# Designing a minibinder against an SseB N-terminal domain-containing protein

The target is an SseB protein N-terminal domain-containing protein from Pseudonocardiaceae.

Target sequence: MAYVPATVVAEDVAFELRRTAEGGLALPAYSTLDDLVRCCGPRQRWVSVRTEGVAECARACGADVVLWDVALPEEAFR

Starting binder: MKSRKEIIIEALKEFLEEYRGEVQINFGNLEEYSDRELEAIIEIIFIALGEKDSEAMEMFRSLFRRN

Folding the sequences together gives this model.
Amino acid sequence: MAYVPATVVAEDVAFELRRTAEGGLALPAYSTLDDLVRCCGPRQRWVSVRTEGVAECARACGADVVLWDVALPEEAFR
Amino acid sequence: MKSRKEIIIEALKEFLEEYRGEVQINFGNLEEYSDRELEAIIEIIFIALGEKDSEAMEMFRSLFRRN
């Protein structure tokens, strides 16, 4: 299973994308729930999928790349 | 007796139990979201599934259309 951060904003729900240094979009994904909690915080909303389905999630939301197990700065845990 | 939101949440929980090897979610207490937010949550679940079960998606869409 892969854990993908998601958020609810103003009556919408989306996967949480990050901007890359090249100006594109990245989909963060975590290989375990413990990694997601450590990197994003215990209150991070998420959807889990089979690992082979992560690329499809990225295409559906317009991400150019998947970033596995990316640590977020503590100020981003909000 | 049950509200539309309660019916949708129960159906969603039954779906997630059946599909727990394919998809799971954590959005906290589903009862605290609006009908539109719940619809958006269900849509993101089916995006994550890659449209593997379009009949289930139609069932949820019909639940949102009931008054």

All structures and outcomes here come from computer prediction, not measurement, and real binding may differ.

## 1. Positions 25, 27 and 48

What happens when the binder takes I to S at position 25, F to Y at 27 and A to Q at 48?

The variant is predicted to bind far more weakly, and it cannot be placed reliably on the target. In the starting binder, strand residue I25 rests on target V47, while loop residue F27 lies against target A6, V8, V13, R45 and V47. A48, in helix 2, sits near the same greasy surface. All three substitutions add polar groups, which probably suit it poorly.

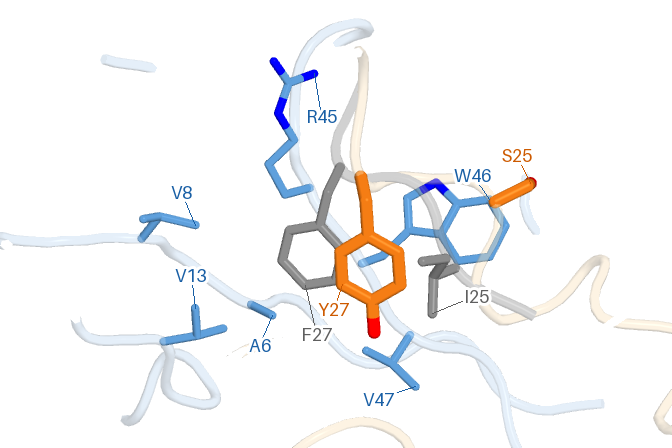
F to Y at 27 and I to S at 25, overlaid on the earlier pose near target V8, V13 and V47, with old side chains gray, new ones orange and target residues blue. Each close-up shows one of several predicted models, with close polar atoms joined by dashes; some don't hold up in repeat predictions, and the text doesn't count them.

## 2. Positions 27, 28 and 37

How does the binder fare with F to L at position 27, G to E at 28 and E to K at 37?

It is expected to be a weaker binder. L27 lies only against target R45, and E28 makes no lasting contact. In helix 2, K37 hydrogen-bonds to the target's V9 backbone, but binder R36 loses its salt bridge with target E11. The lost aromatic ring may be the main cost, though no substitution is isolated.

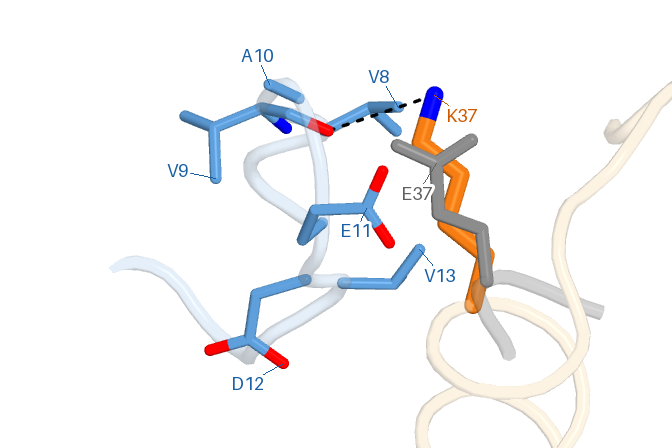
E to K at 37, beside target V9, A10, E11 and V13.

## 3. Positions 21, 27 and 41

What about G to L at position 21, F to I at 27 and I to V at 41?

Predicted binding is far weaker, with no trustworthy bound arrangement. Binder G21 and I41 originally only graze the target, I41 at V13. That makes F27 the likeliest suspect: a branched isoleucine may not cover the surface that a flat ring does.

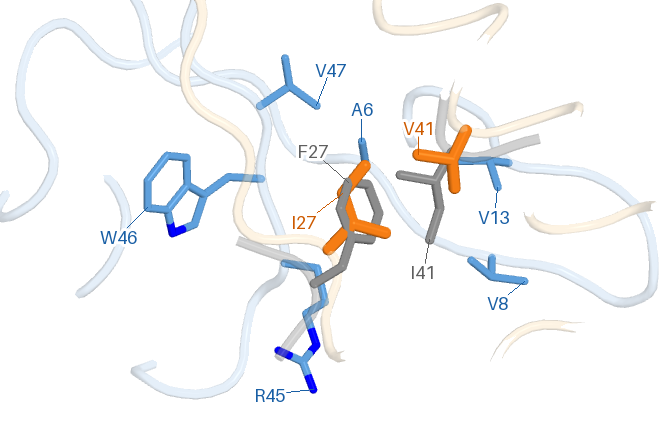
F to I at 27 and I to V at 41, near target A6, V8 and V13.

## 4. Positions 21, 37 and 40

What follows from G to D at position 21, E to Q at 37 and A to D at 40?

This variant is predicted to bind more tightly and becomes the best design so far. Binder E37 lay against target V8 and E11, acid beside acid. Neutral Q37 rests on E11 and V13 and hydrogen-bonds to the A10 backbone. Binder D40 adds a hydrogen bond to the target's V13 backbone, despite sitting near the like charge of D12, while D21 stays peripheral. The helix 2 pair plausibly helps by giving exposed target backbone polar partners.

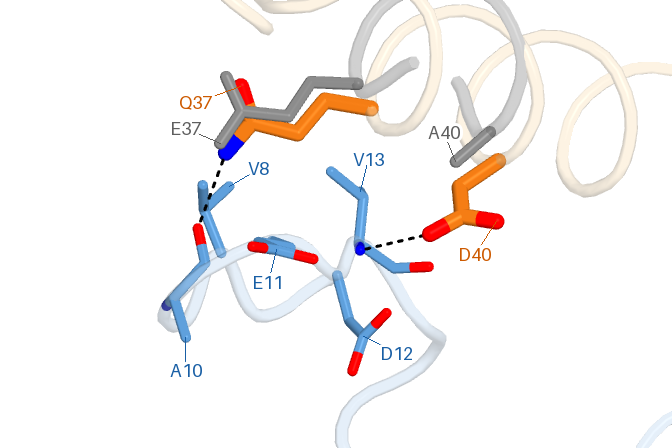
E to Q at 37 and A to D at 40, along target A10, E11, D12 and V13.

## 5. Position 44

Does I to V at position 44, in helix 2, make a difference?

The variant is expected to bind about as well, and the best design so far stands. The shorter side chain gives up target V13 but keeps A14, F15 and V47, and binder F27 now reaches V47 too. A slightly smaller hydrophobic residue seems enough here.

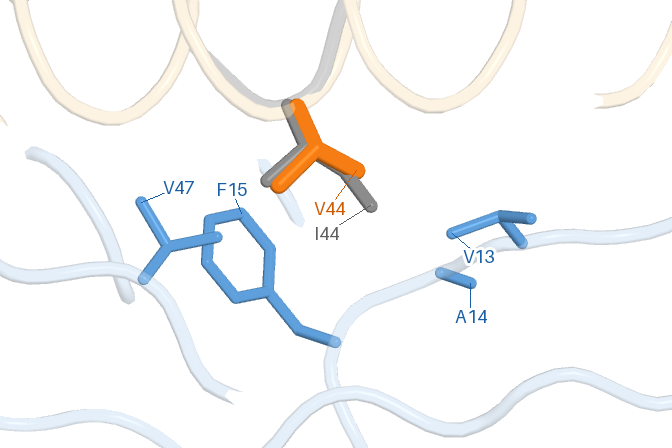
I to V at 44, among target V13, A14, F15 and V47.

## 6. Positions 21 and 22

What if the loop before the binder's strand takes D to N at position 21 and E to S at 22?

Predicted binding hardly moves, so neither is kept. Binder E22's salt bridge with target R50 becomes a hydrogen bond from S22, and N21 only brushes target M1. This edge of the interface apparently does not need a charge pair.

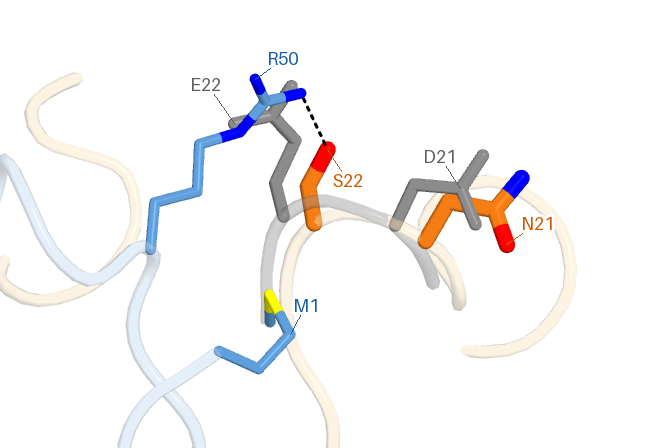
E to S at 22 and D to N at 21, near target M1 and R50.

## 7. Positions 22, 23 and 27

How do E to A at position 22, V to L at 23 and F to I at 27 work together?

The result is expected to be a weaker binder. A22 cannot form the salt bridge with target R50, and L23 remains marginal. I27 only skims the target where the ring lay against A6, V8, V13 and R45. Since the previous variant gives up the same salt bridge without evident cost, position 27 is the more probable cause.

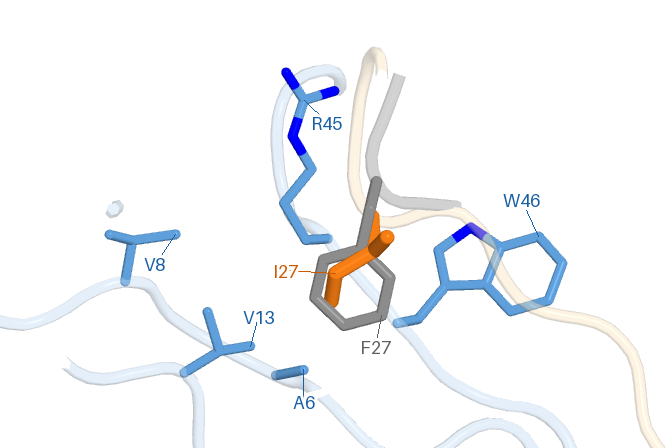
F to I at 27, with target A6, V8, V13, R45 and W46.

## 8. Position 37

What does Q to S at position 37 do on its own?

Binding is predicted to stay about the same, and Q37 remains. Serine loses glutamine's side-chain contact with target E11 and V13, and hydrogen-bonds to the E11 backbone instead of A10. Neutral polar residues of either length seem able to find a backbone partner in this target loop.

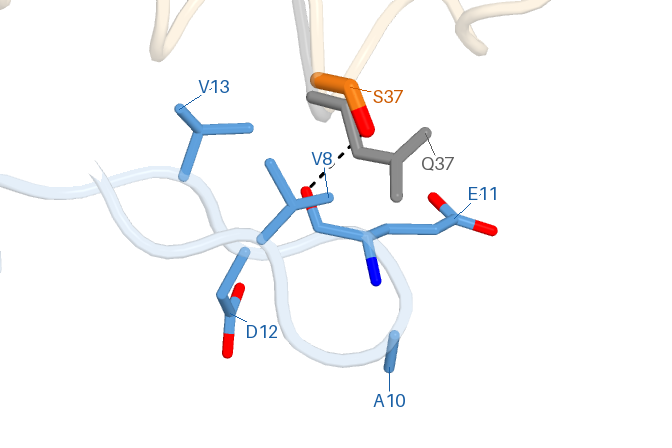
Q to S at 37, beside target A10, E11 and V13.

## 9. Positions 24, 40 and 47

What comes of Q to R at position 24, D to S at 40 and I to Q at 47?

The variant is expected to be neither stronger nor weaker, and is set aside. Binder R24 leaves target W46 but preserves strand pairing with S48, which runs through the backbone. S40 keeps the hydrogen bond to target V13 without a like charge beside D12. In helix 2, Q47 loses target F15 and C57 but retains A60. Gains and losses may cancel.

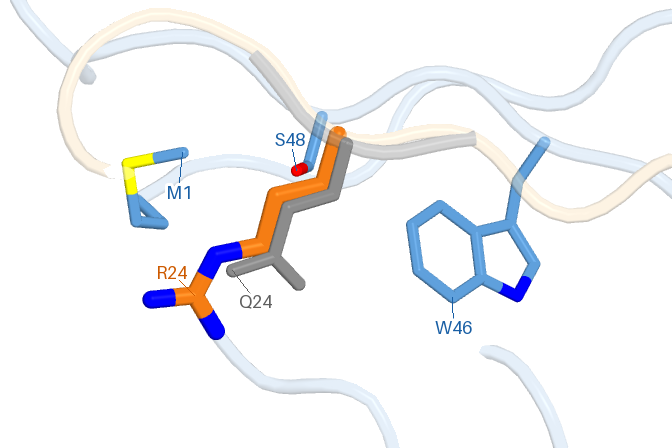
Q to R at 24, near target W46 and S48.

## 10. Positions 19 and 36

How does the binder respond to Y to R at position 19 and R to K at 36?

It is predicted to bind more tightly, making this the best design so far. Position 19, in helix 1, has no persistent contact before or after. Binder R36 formed salt bridges with target E11 and D12; K36 keeps the bridge to D12 and rests against E11. A positive charge suits this acidic loop, but the contacts do not explain the improvement.

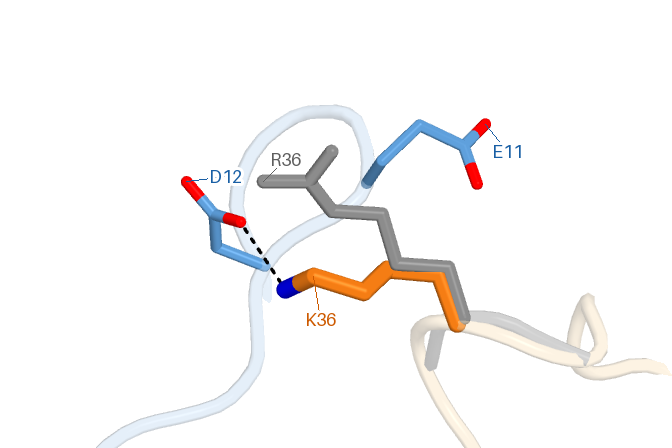
R to K at 36, beside target E11 and D12.

## 11. Positions 24, 26 and 34

What changes with Q to S at position 24, N to D at 26 and S to T at 34?

Expected binding is essentially unchanged, and none is carried forward. Binder D26 trades a hydrogen bond to the target's Q44 backbone for a salt bridge with R45, while T34 loses serine's hydrogen bond to target E11. Binder positions 24 and 26 still pair with target S48 and W46 through the backbone, which may be why their side chains can vary.

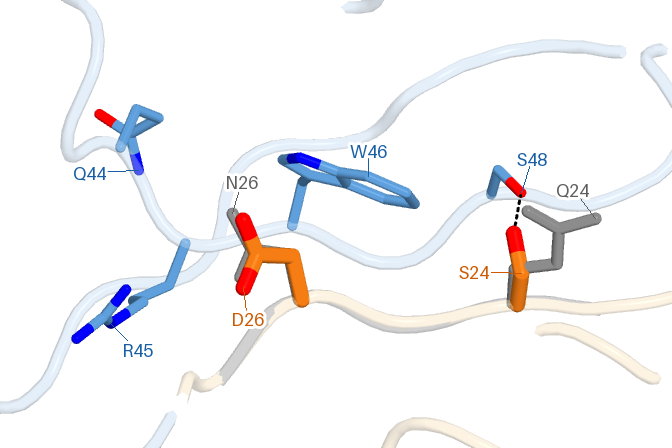
Q to S at 24 and N to D at 26, along target Q44, R45, W46 and S48.

## 12. Positions 40 and 46

What happens in helix 2 with D to K at position 40 and F to E at 46?

The variant is predicted to bind more weakly. Lysine might seem a natural partner for target D12, yet K40 forms no salt bridge and loses the hydrogen bond to the target's V13 backbone. Binder K36 also loses its bridge to D12. Position 46 stays off the interface, but replacing its ring with a charge could unsettle the binder's fold, so the cause is uncertain.

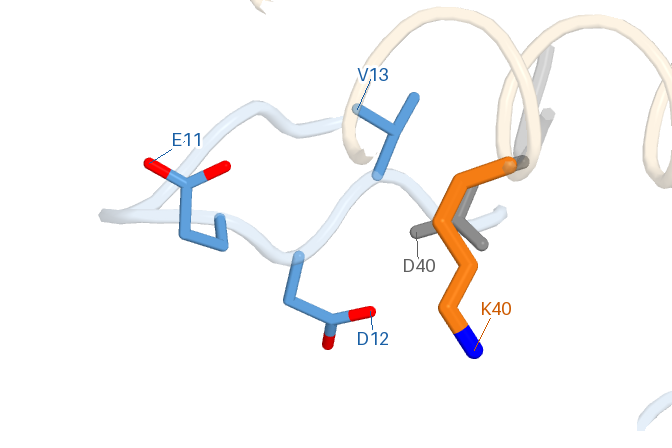
D to K at 40, near target E11, D12 and V13.

## 13. Positions 23, 27 and 37

What is the effect of V to F at position 23, F to S at 27 and Q to Y at 37?

A far weaker binder is expected, with no dependable placement on the target. Serine is probably too small and polar for the target patch around A6, V8 and V13. The new rings may also crowd binder position 23, near target V47, and position 37, where glutamine bonded to the target's A10 backbone.

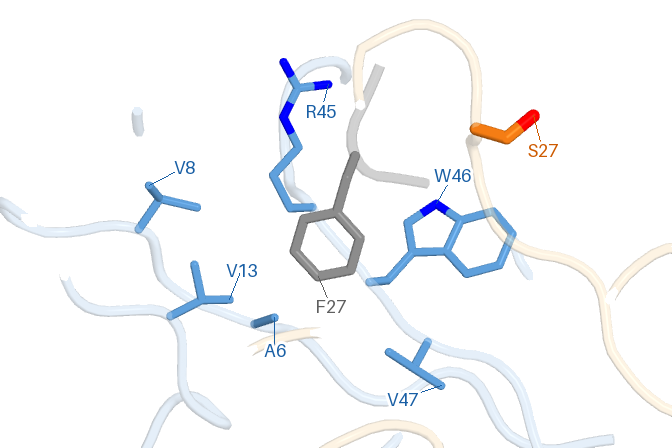
F to S at 27, overlaid on the earlier pose near target A6, V8, V13 and V47.

## 14. Position 1

Does M to S at position 1, the binder's N terminus, matter?

Tighter binding is predicted, and this variant takes over as the best design so far. Neither residue has a lasting hold on the target, so the contacts offer no explanation.

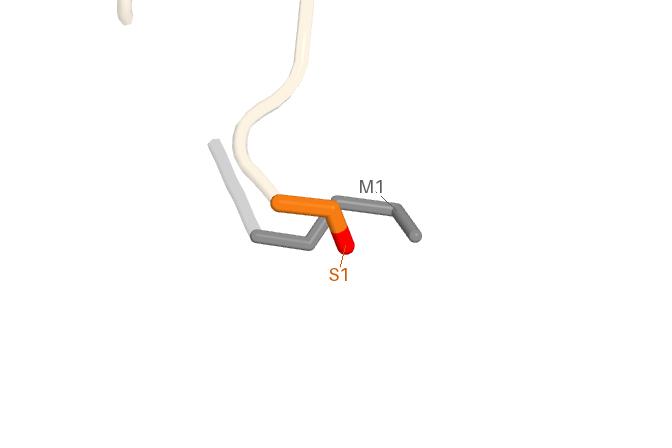
M to S at 1, with no target residue close enough to draw.

## 15. Positions 29, 35 and 62

What about N to D at position 29, D to L at 35 and S to K at 62?

This is expected to be a stronger binder, and it becomes the best design so far. These positions, in a loop, helix 2 and helix 3, make no consistent contact with the target. Elsewhere, binder I47 regains target C57, while F27 loses V47 and N26 loses its hydrogen bond to Q44. Any benefit is presumably indirect, and the contacts do not account for it.

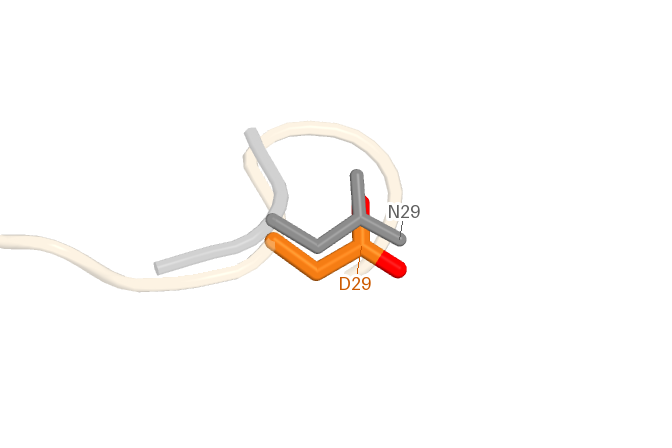
N to D at 29, with no target residue near enough to show.

## 16. Positions 22, 27 and 44

Where do E to F at position 22, F to Y at 27 and I to V at 44 lead?

The variant is predicted to bind much more weakly. Binder F22 leans on target R50, and V44 loses A14. Y27 shifts from target A6 and V13 toward V8 and V47. Binder K36 and Q37 also lose their bonds to target D12 and A10. Valine at 44 was tolerated alone earlier, so suspicion falls on F22 or on the tyrosine hydroxyl, which may displace the ring.

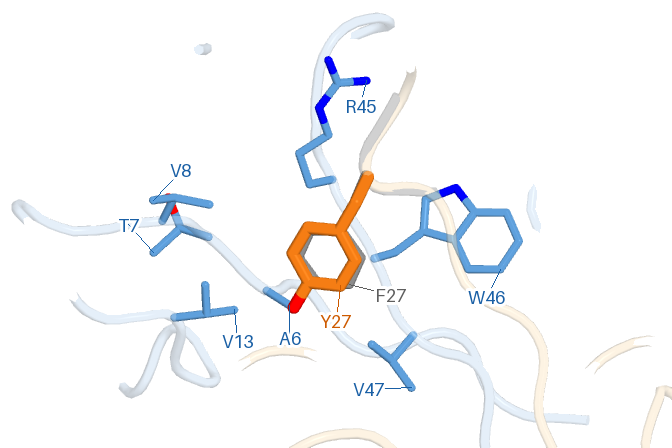
F to Y at 27, among target A6, V8, V13, R45 and V47.

## 17. Position 41

How does I to P at position 41, within helix 2, turn out?

Predicted binding becomes far weaker. Proline still touches target V13, as isoleucine did, but it lacks the backbone NH that a helix relies on. A distorted helix could explain why binder K36 loses its salt bridge with target D12, Q37 leaves E11 and F27 leaves R45.

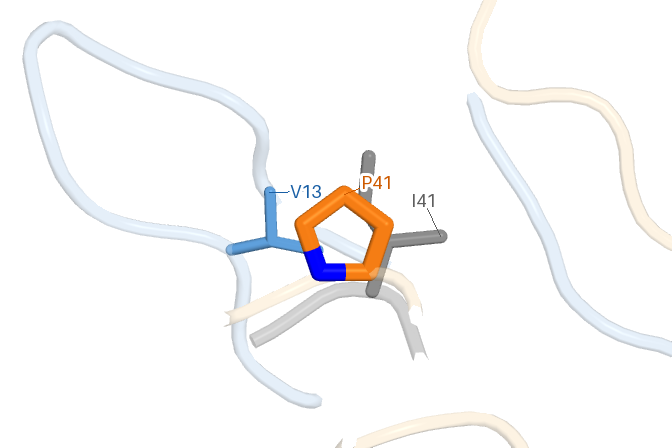
I to P at 41, beside target V13.

## What this target wants from a binder

The best design overall is variant 15, which includes the substitutions from variants 4, 10 and 14. It is predicted to bind far more tightly than the starting binder, with a confidently modelled interface.

Its sequence: SKSRKEIIIEALKEFLEERRDEVQINFGDLEEYSLKQLEDIIEIIFIALGEKDSEAMEMFRKLFRRN

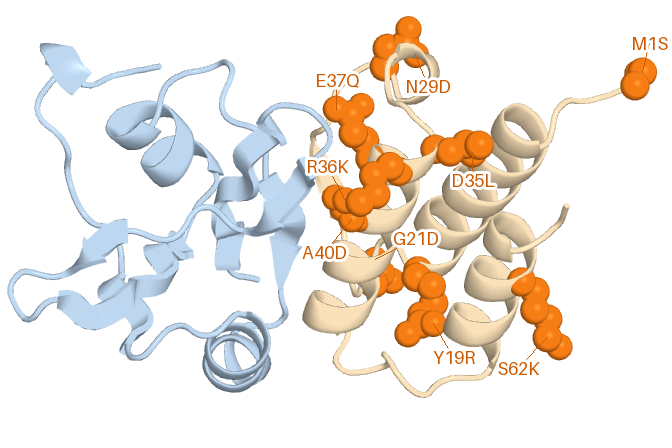
The whole final complex, with the target pale blue, the binder pale orange and side chains that differ from the start as orange spheres.

The predictions favor a binder strand at positions 24 to 26 that pairs with target W46 and S48. Side chains can vary at 24 and 26, while hydrophobic I25 covers target V47. Phenylalanine is favored at 27, against target A6, V13 and R45: every variant replacing it is predicted to bind more weakly, although each carries other substitutions too.

In helix 2, they favor a positive residue at 36 for the target's acidic E11 and D12, neutral glutamine or serine at 37, and a short hydrogen-bonding residue such as aspartate or serine at 40. Hydrophobic residues at 41, 44 and 47 cover target V13, F15, V47 and C57, with some latitude at 44 and 47. A salt bridge to target R50 appears optional.

The predictions argue against proline at 41 and against replacing F27. Less certainly, they discourage lysine at 37 or 40, tyrosine at 37, and polar residues at 25 and 48.